# Reshaping a nanobody against a DUF4180 protein

The target is a DUF4180 domain-containing protein from Alphaproteobacteria.

Target sequence: MKVVELPKSGPLLSTEADAIDVIGSLYGEDADWIAIPVERMASDVWQLKTRLAGLFVQKLLNYRLHPAFIGDLSAEIAASDALRDYVRECNRRRDVLFVPTRAELDALL

Starting nanobody: QVQLQESGGGLVQAGGSLRLSCAASAAVSSIQIMGWYRQAPGKERAAAAAATSGGGTNAADSVKGRFTISRDNAKNTVYLQMNSLKPEDTAVYYCAARTEDGLYDDYWGQGTQVTVSS

The two are predicted to dock like this:
């Protein structure tokens, strides 16, 4: 199980095209998981009505790359039952993970 | 289905340049990720460079700044421009395409030999 982690700084990610560029940036790494600091995502991704999160995540999964979002989304989760439910279901299925730290991700994998 | 055919390999002196081509049976713009791998004698196949349908490019650290990947959609062709070649770049170079849908494996060409003499 190989994990590649994106840096906390960089262009904000939101779209399917951004997901394709992430996948391309890992070419030859044979990564199974990509750890994405939550700060790398545009804030409107966590408003599920935008459909950005679902499309971004699904594009990665279609290329057999599993996203793990690293960091604190407690404020966003508190503001949205839909996001809370989405995060809970992702963590239950374990093909997409939301964890506070990289160490906690590594413990689950 | 995608069929890939490499060309442009050969013998070149160190410091020289080569341009590899990969002709695809499908329109290059419909393939979201294409790239080049290389396999040196006695070594495992390793990625050299990749391009995405969105225009993003990536190159392995060992070739960054020297190799450039590009696409010509009108000719169904992707290119690897290799500059400042070194003897350690000697390898068989393979074009590869990744397609969406977990039911498909990567597609590979037959390979083209690049030999860089000192």
């Amino acid at each position: 199980m190989k994990v590649v982690e994106l840096p906390k700084s960089g262009p904000l990610l939101s779209t399917e095209a951004d997901a394709i560029d992430v996948i391309g940036s890992l070419y030859g790494e044979d990564a199974d998981w990509i750890a994405i600091p939550v700060e790398r995502m545009a804030s409107d991704v966590w408003q599920l009505k935008t459909r950005l999160a679902g499309l971004f995540v699904q594009k990665l999964l279609n290329y057999r790359l599993h996203p793990a979002f690293i960091g604190d989304l407690s404020a966003e989760i508190a503001a949205s039952d839909a996001l809370r439910d989405y995060v809970r279901e992702c963590n239950r299925r374990r093909d997409v993970l939301f964890v506070p730290t990289r160490a906690e991700l590594d413990a689950l994998l | 289905q995608v069929q890939l055919q490499e060309s442009g390999g050969g013998l070149v002196q160190a410091g020289g340049s080569l341009r590899l081509s990969c002709a695809a049976s499908a329109a290059v713009s419909s393939i979201q990720i294409m790239g080049w791998y290389r396999q040196a004698p006695g070594k495992e196949r390793a990625a050299a460079a990749a391009a995405t349908s969105g225009g993003g490019t990536n190159a392995a650290d060992s070739v960054k700044g020297r190799f450039t990947i590009s696409r010509d959609n009108a000719k169904n062709t992707v290119y690897l421009q290799m500059n400042s070649l070194k003897p350690e770049d000697t390898a068989v170079y393979y074009c590869a395409a990744r397609t969406e849908d977990g039911l498909y494996d990567d597609y590979w060409g037959q390979g083209t030999q690049v030999t860089v003499s000192s």

The site spans two helical stretches of the target, Ala17 to Ser25 and Lys59 to Tyr63, plus the loop residues Tyr27, Gly28 and Arg64. The nanobody meets it with its three binding loops (CDR1 to CDR3) and part of its framework. Numbering runs sequentially along each chain, without an antibody scheme.

Every structure and outcome here comes from computer prediction, with nothing measured at the bench. Each round makes substitutions in the reference, the best design so far, and is compared with it.

## Round 1: Q32K and D106L

In CDR1, Gln32 rests against the target's Ile20 and Tyr63 and hydrogen-bonds to the latter; Asp106 in CDR3 has no lasting partner. The variant is far less likely to bind, by the model, which cannot place it reliably. Repulsion between the new lysine and target Lys59 is plausible, though either substitution could be responsible.

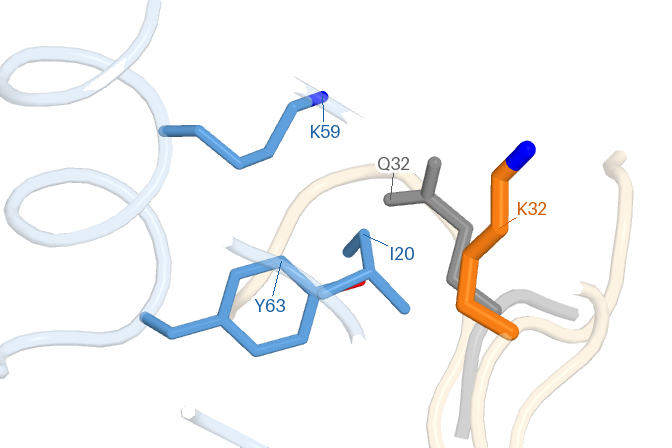
Q32K near target Ile20, Lys59 and Tyr63, with the old side chain gray, the new one orange and target residues blue. In every panel, a dashed line is a polar contact in that particular model; only those that persist from model to model count as bonds in the text.

## Round 2: R98F

Arg98 in CDR3 lies against target Tyr63 and hydrogen-bonds to its backbone. Phenylalanine is predicted to be harmless but no improvement, so the reference stands. The ring only grazes Tyr27 and Tyr63, while binder Gln32 gains a hydrogen bond to Lys59. The arginine's bond appears dispensable.

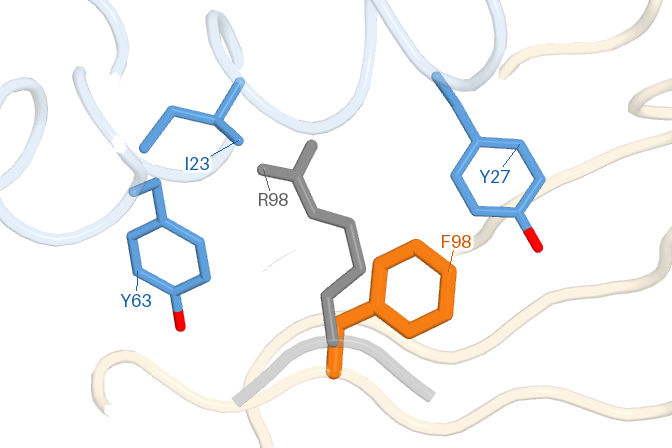
R98F beside target Ile23, Tyr27 and Tyr63.

## Round 3: G54N and G102Y

Gly54 in CDR2 just brushes target Asp21, and the backbone of Gly102 in CDR3 hydrogen-bonds to target Arg64. This design is predicted to bind better and becomes the reference.

Asn54 settles against target Ala17 and hydrogen-bonds to its backbone, whereas Tyr102 only skims Arg64. Elsewhere, binder Gln32 gains a bond to Lys59. The contacts suggest asparagine is the useful change, since its amide reaches where glycine cannot, but this round does not separate the two.

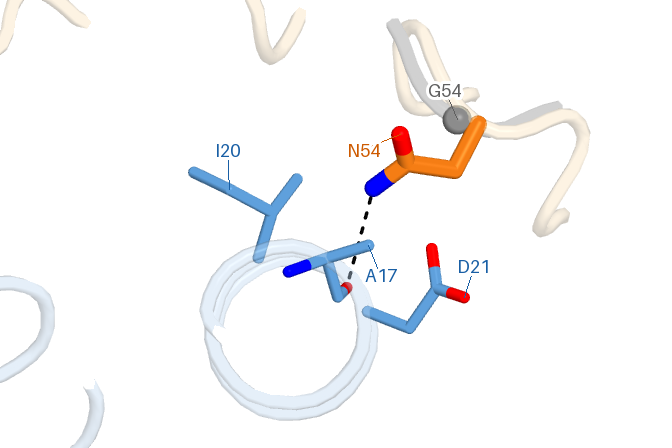
G54N with target Ala17, Ile20 and Asp21.

## Round 4: Q32R and R98Y

Binder Gln32 touches target Ile20 and hydrogen-bonds to Lys59 and Tyr63. Binder Arg98 contacts Tyr27 and Tyr63, close to the similarly charged Arg64. Together the substitutions are predicted to be very harmful, and no dependable binding arrangement emerges. Since an aromatic ring at 98 is tolerated in round 2, suspicion falls again on a positive charge near Lys59.

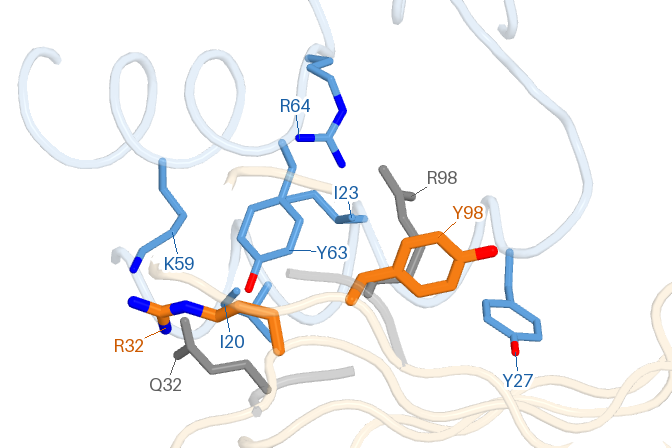
Q32R and R98Y laid onto the reference's pose, with target Ile20, Tyr27, Lys59, Tyr63 and Arg64.

## Round 5: N58T and E100W

Asn58 in CDR2 touches target Ser25. Glu100 in CDR3 forms a salt bridge with target Lys59, hydrogen-bonds to Asn62 and leans on Tyr63. Predicted binding is far worse, and the nanobody's position becomes uncertain. Trading a charge pair for a bulky indole is a likely cause, although N58T may contribute.

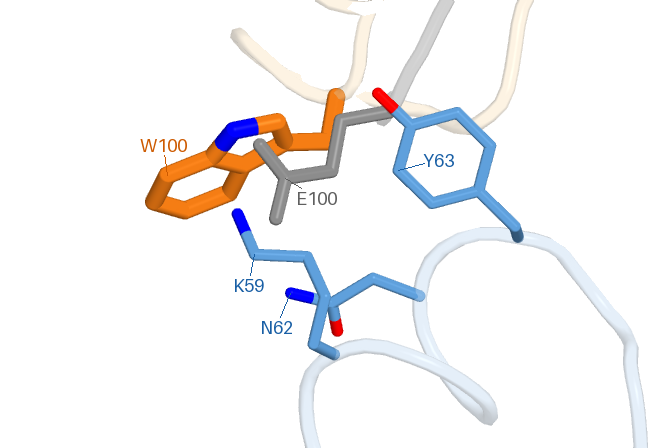
E100W beside target Lys59, Asn62 and Tyr63.

## Round 6: T52L and N58Y

Within CDR2, Thr52 sits against target Ile20 and hydrogen-bonds to Asp21, while Asn58 meets Ser25. The model finds this variant much less likely to bind and offers no trustworthy complex. Leucine lacks threonine's hydroxyl, and both replacements are larger, so a lost bond or crowding could explain it.

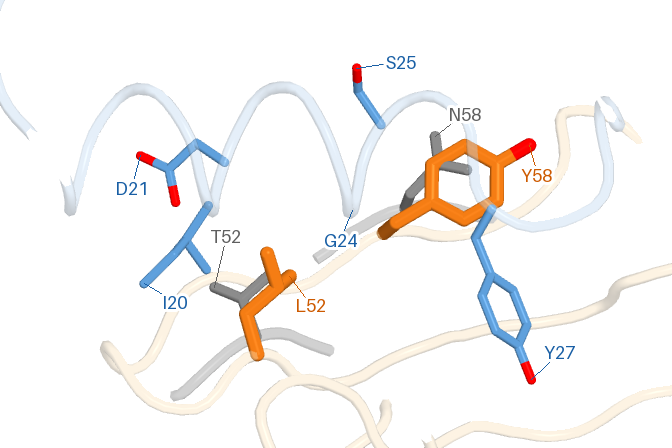
T52L and N58Y with target Ile20, Asp21, Gly24, Ser25 and Tyr27.

## Round 7: Q32D

The reference is still the round 3 design, whose Gln32 touches target Ile20 and hydrogen-bonds to Lys59 and Tyr63. With aspartate, the nanobody is predicted to bind more tightly, and the substitution is carried forward.

Asp32 forms a salt bridge with Lys59 while keeping the Ile20 contact and Tyr63 bond. Other contacts shift: binder Asn54 gains a hydrogen bond to Asp21, and Arg98 loses its bond to the target backbone. Charge complementarity is the likely benefit, consistent with the poor predictions for variants carrying lysine or arginine here.

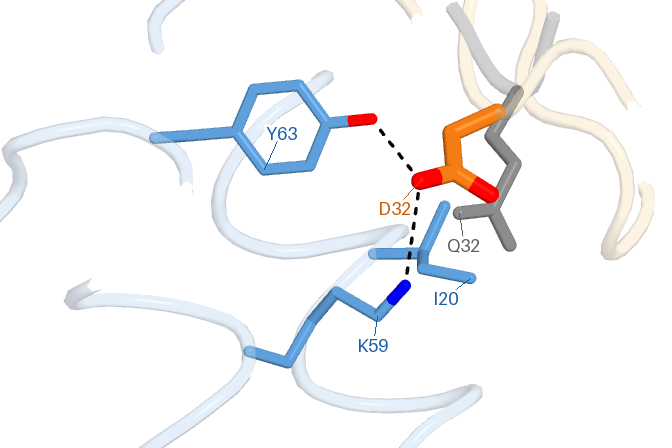
Q32D near target Ile20, Lys59 and Tyr63.

## Round 8: D32V and Y104H

Binder Asp32 pairs with target Lys59 and bonds to Tyr63; Tyr104 in CDR3 hardly reaches target Arg64. The pair is predicted to bind far more weakly. Val32 still touches Ile20 and Tyr63 but makes neither polar interaction, and His104 gains a hydrogen bond to Arg64. That new bond probably cannot offset the losses at 32, though histidine's own effect is unknown.

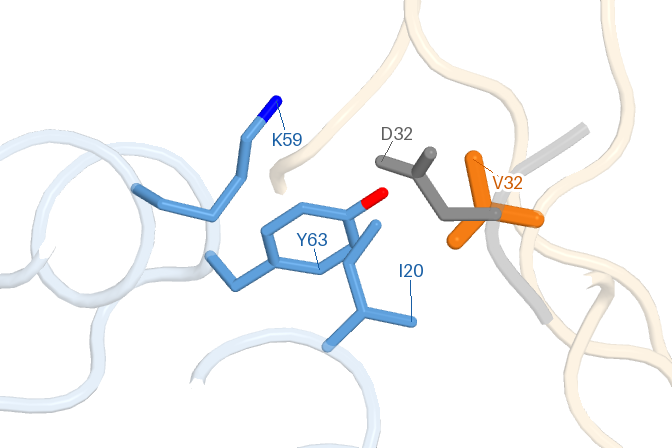
D32V with target Ile20, Lys59 and Tyr63.

## Round 9: D32P

Binder Asp32, which engages target Ile20, Lys59 and Tyr63, now changes alone. Proline is predicted to be harmful, so aspartate stays. Only the Ile20 contact survives at this position, and binder Asn54 lets go of Asp21. The missing polar bonds are the simplest explanation, though proline may also constrain the loop.

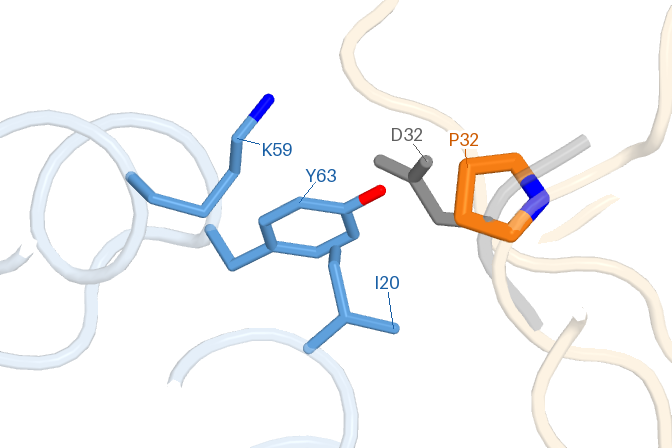
D32P beside target Ile20, Lys59 and Tyr63.

## Round 10: G56E and E100D

The backbone of Gly56 in CDR2 hydrogen-bonds to target Asp21, and binder Glu100 engages Lys59, Asn62 and Tyr63. The combination is predicted to be helpful, giving a new reference.

Asp100 keeps the salt bridge and hydrogen bonds with a side chain one carbon shorter, which may cost less flexibility on binding. Glu56 presses against Asp21, adding contact but bringing two negative charges together. The contacts do not clearly explain the gain, and neither substitution can be credited alone.

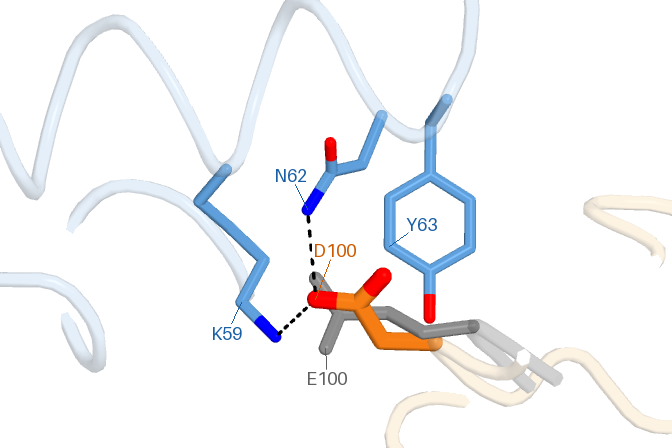
E100D with target Lys59, Asn62 and Tyr63.

## Round 11: N54F

Binder Asn54 hydrogen-bonds to target Asp21 and the backbone of Ala17. The phenylalanine variant is predicted to bind much worse. Its ring lies against Ala17 and Ile20 but can make neither bond, suggesting that hydrophobic contact is a poor replacement for the amide here.

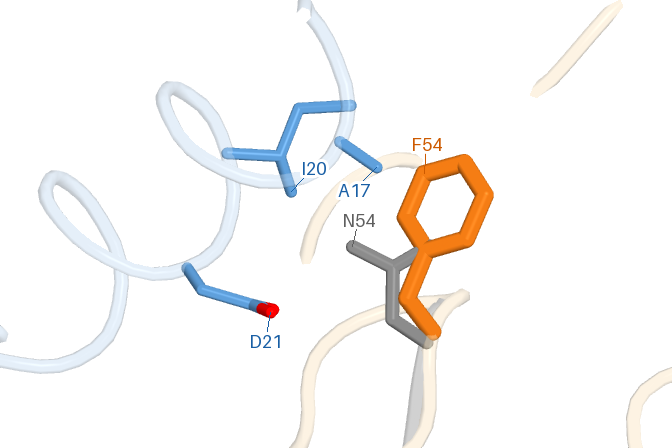
N54F near target Ala17, Ile20 and Asp21.

## Round 12: D105K

Asp105 in CDR3 has only glancing contact with target Arg64. Reversing its charge leaves predicted binding about the same, and the reference is kept. Lys105 finds no steady partner, so this position probably lies outside the working interface.

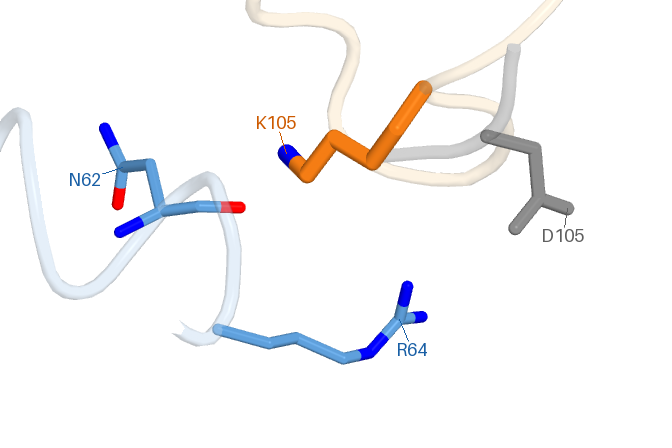
D105K with target Asn62 and Arg64.

## Round 13: G35E

Gly35 in CDR1 lightly touches target Tyr27. By the model, glutamate makes the nanobody less likely to bind. Glu35 itself still only grazes Tyr27, but binder Ile33 loses its contact with that residue while the backbone of Ala48 gains a bond to it. A larger, charged side chain may disturb how the tyrosine is seated.

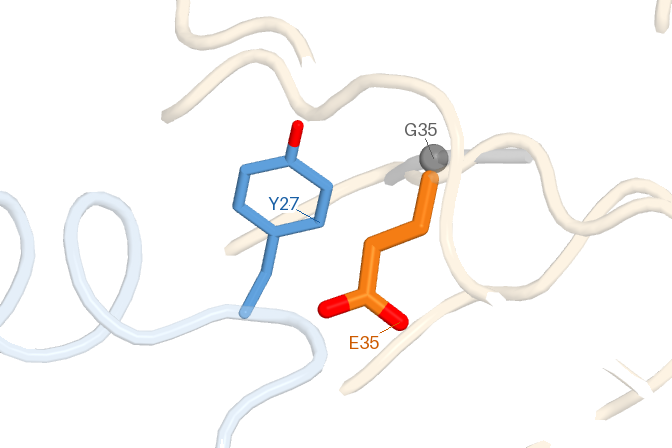
G35E beside target Tyr27.

## Round 14: Y102G and L103G

Neither Tyr102 nor Leu103 in CDR3 holds a steady contact with the target. Removing both side chains is predicted to be harmless, though without a gain the reference is unchanged. Gly102 has no lasting partner, and Gly103 merely brushes target Asn62. This supports the inference that Asn54 drives the gain in round 3.

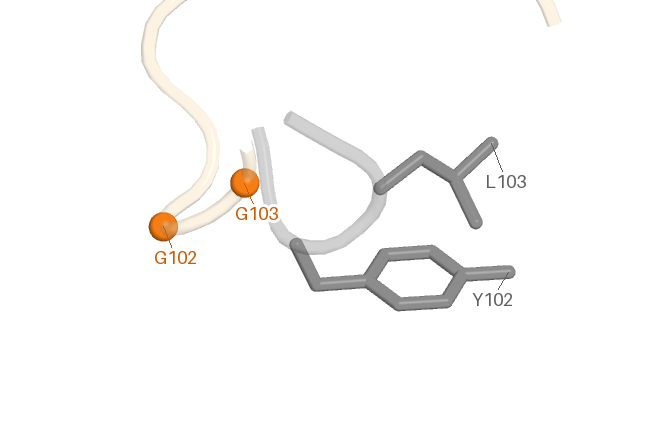
Y102G and L103G, with no target residue close enough to draw.

## Round 15: N54L and A96W

Binder Asn54 bonds to target Ala17 and Asp21, while Ala96 in CDR3 scarcely meets Tyr27. Binding is predicted to be far weaker, with no reliable placement on the target. Leucine cannot supply the amide's bonds, and tryptophan may crowd Tyr27; either could account for the result.

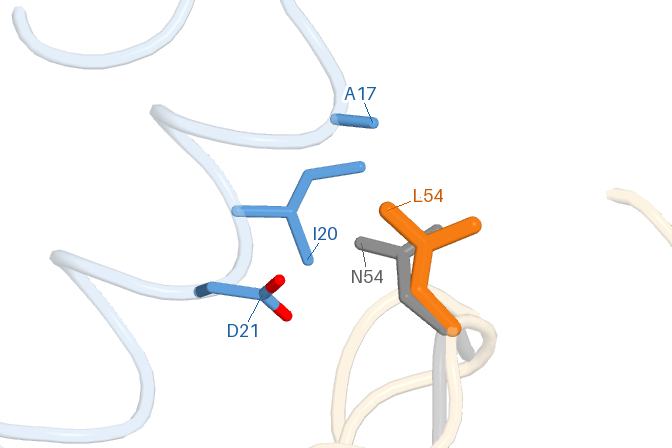
N54L laid onto the reference's pose, with target Ala17, Ile20 and Asp21.

## Round 16: N54G and R98L

Binder Asn54 holds target Ala17 and Asp21, and Arg98 rests against Tyr27 and Tyr63. This variant is predicted to bind worse and is set aside. Gly54 has no steady contact, and Leu98 keeps only Tyr63. Losing the asparagine's bonds fits the other results at 54, although R98L may share the blame.

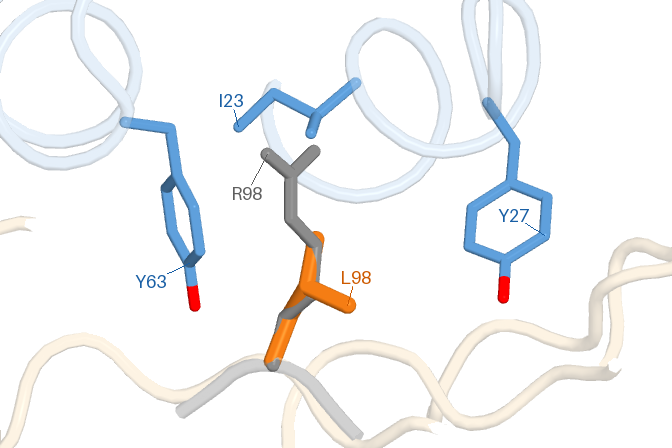
R98L beside target Ile23, Tyr27 and Tyr63.

## What this target wants from a binder

The best design is the one from round 10, carrying Q32D, G54N, G56E, E100D and G102Y. It is predicted to bind far better than the starting nanobody, and its interface is modelled with confidence.

Final sequence: QVQLQESGGGLVQAGGSLRLSCAASAAVSSIDIMGWYRQAPGKERAAAAAATSNGETNAADSVKGRFTISRDNAKNTVYLQMNSLKPEDTAVYYCAARTDDYLYDDYWGQGTQVTVSS

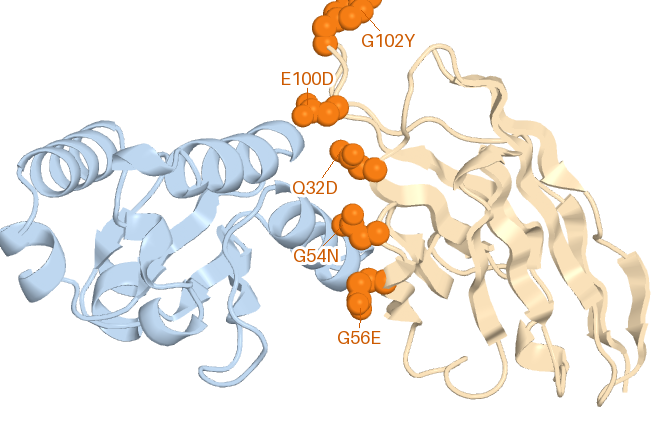
The final complex, with the target pale blue, the binder pale orange and side chains that differ from the start as orange spheres.

The predictions favor short acidic side chains at binder positions 32 and 100, both paired with target Lys59 and in contact with Tyr63. The evidence is firmest for Asp32, which is tested alone. They also favor small hydrogen-bonding residues facing target Ala17 and Asp21: asparagine at 54 and, less certainly, threonine at 52. Target Tyr27 rests against binder Ile33, Tyr37, Ala47, Ala50 and Arg98, a largely nonpolar surface that seems worth preserving, with glycine preferred over glutamate at 35.

The predictions argue against nonpolar replacements at 32 and 54 and, from paired substitutions only, against positive charge at 32 or added bulk at 52, 58, 96 and 100. Positions 102, 103 and 105 appear permissive, and 98 accepts phenylalanine. Overall, the model favors a binder that matches the charge of Lys59 and keeps its hydrogen bonds around Asp21.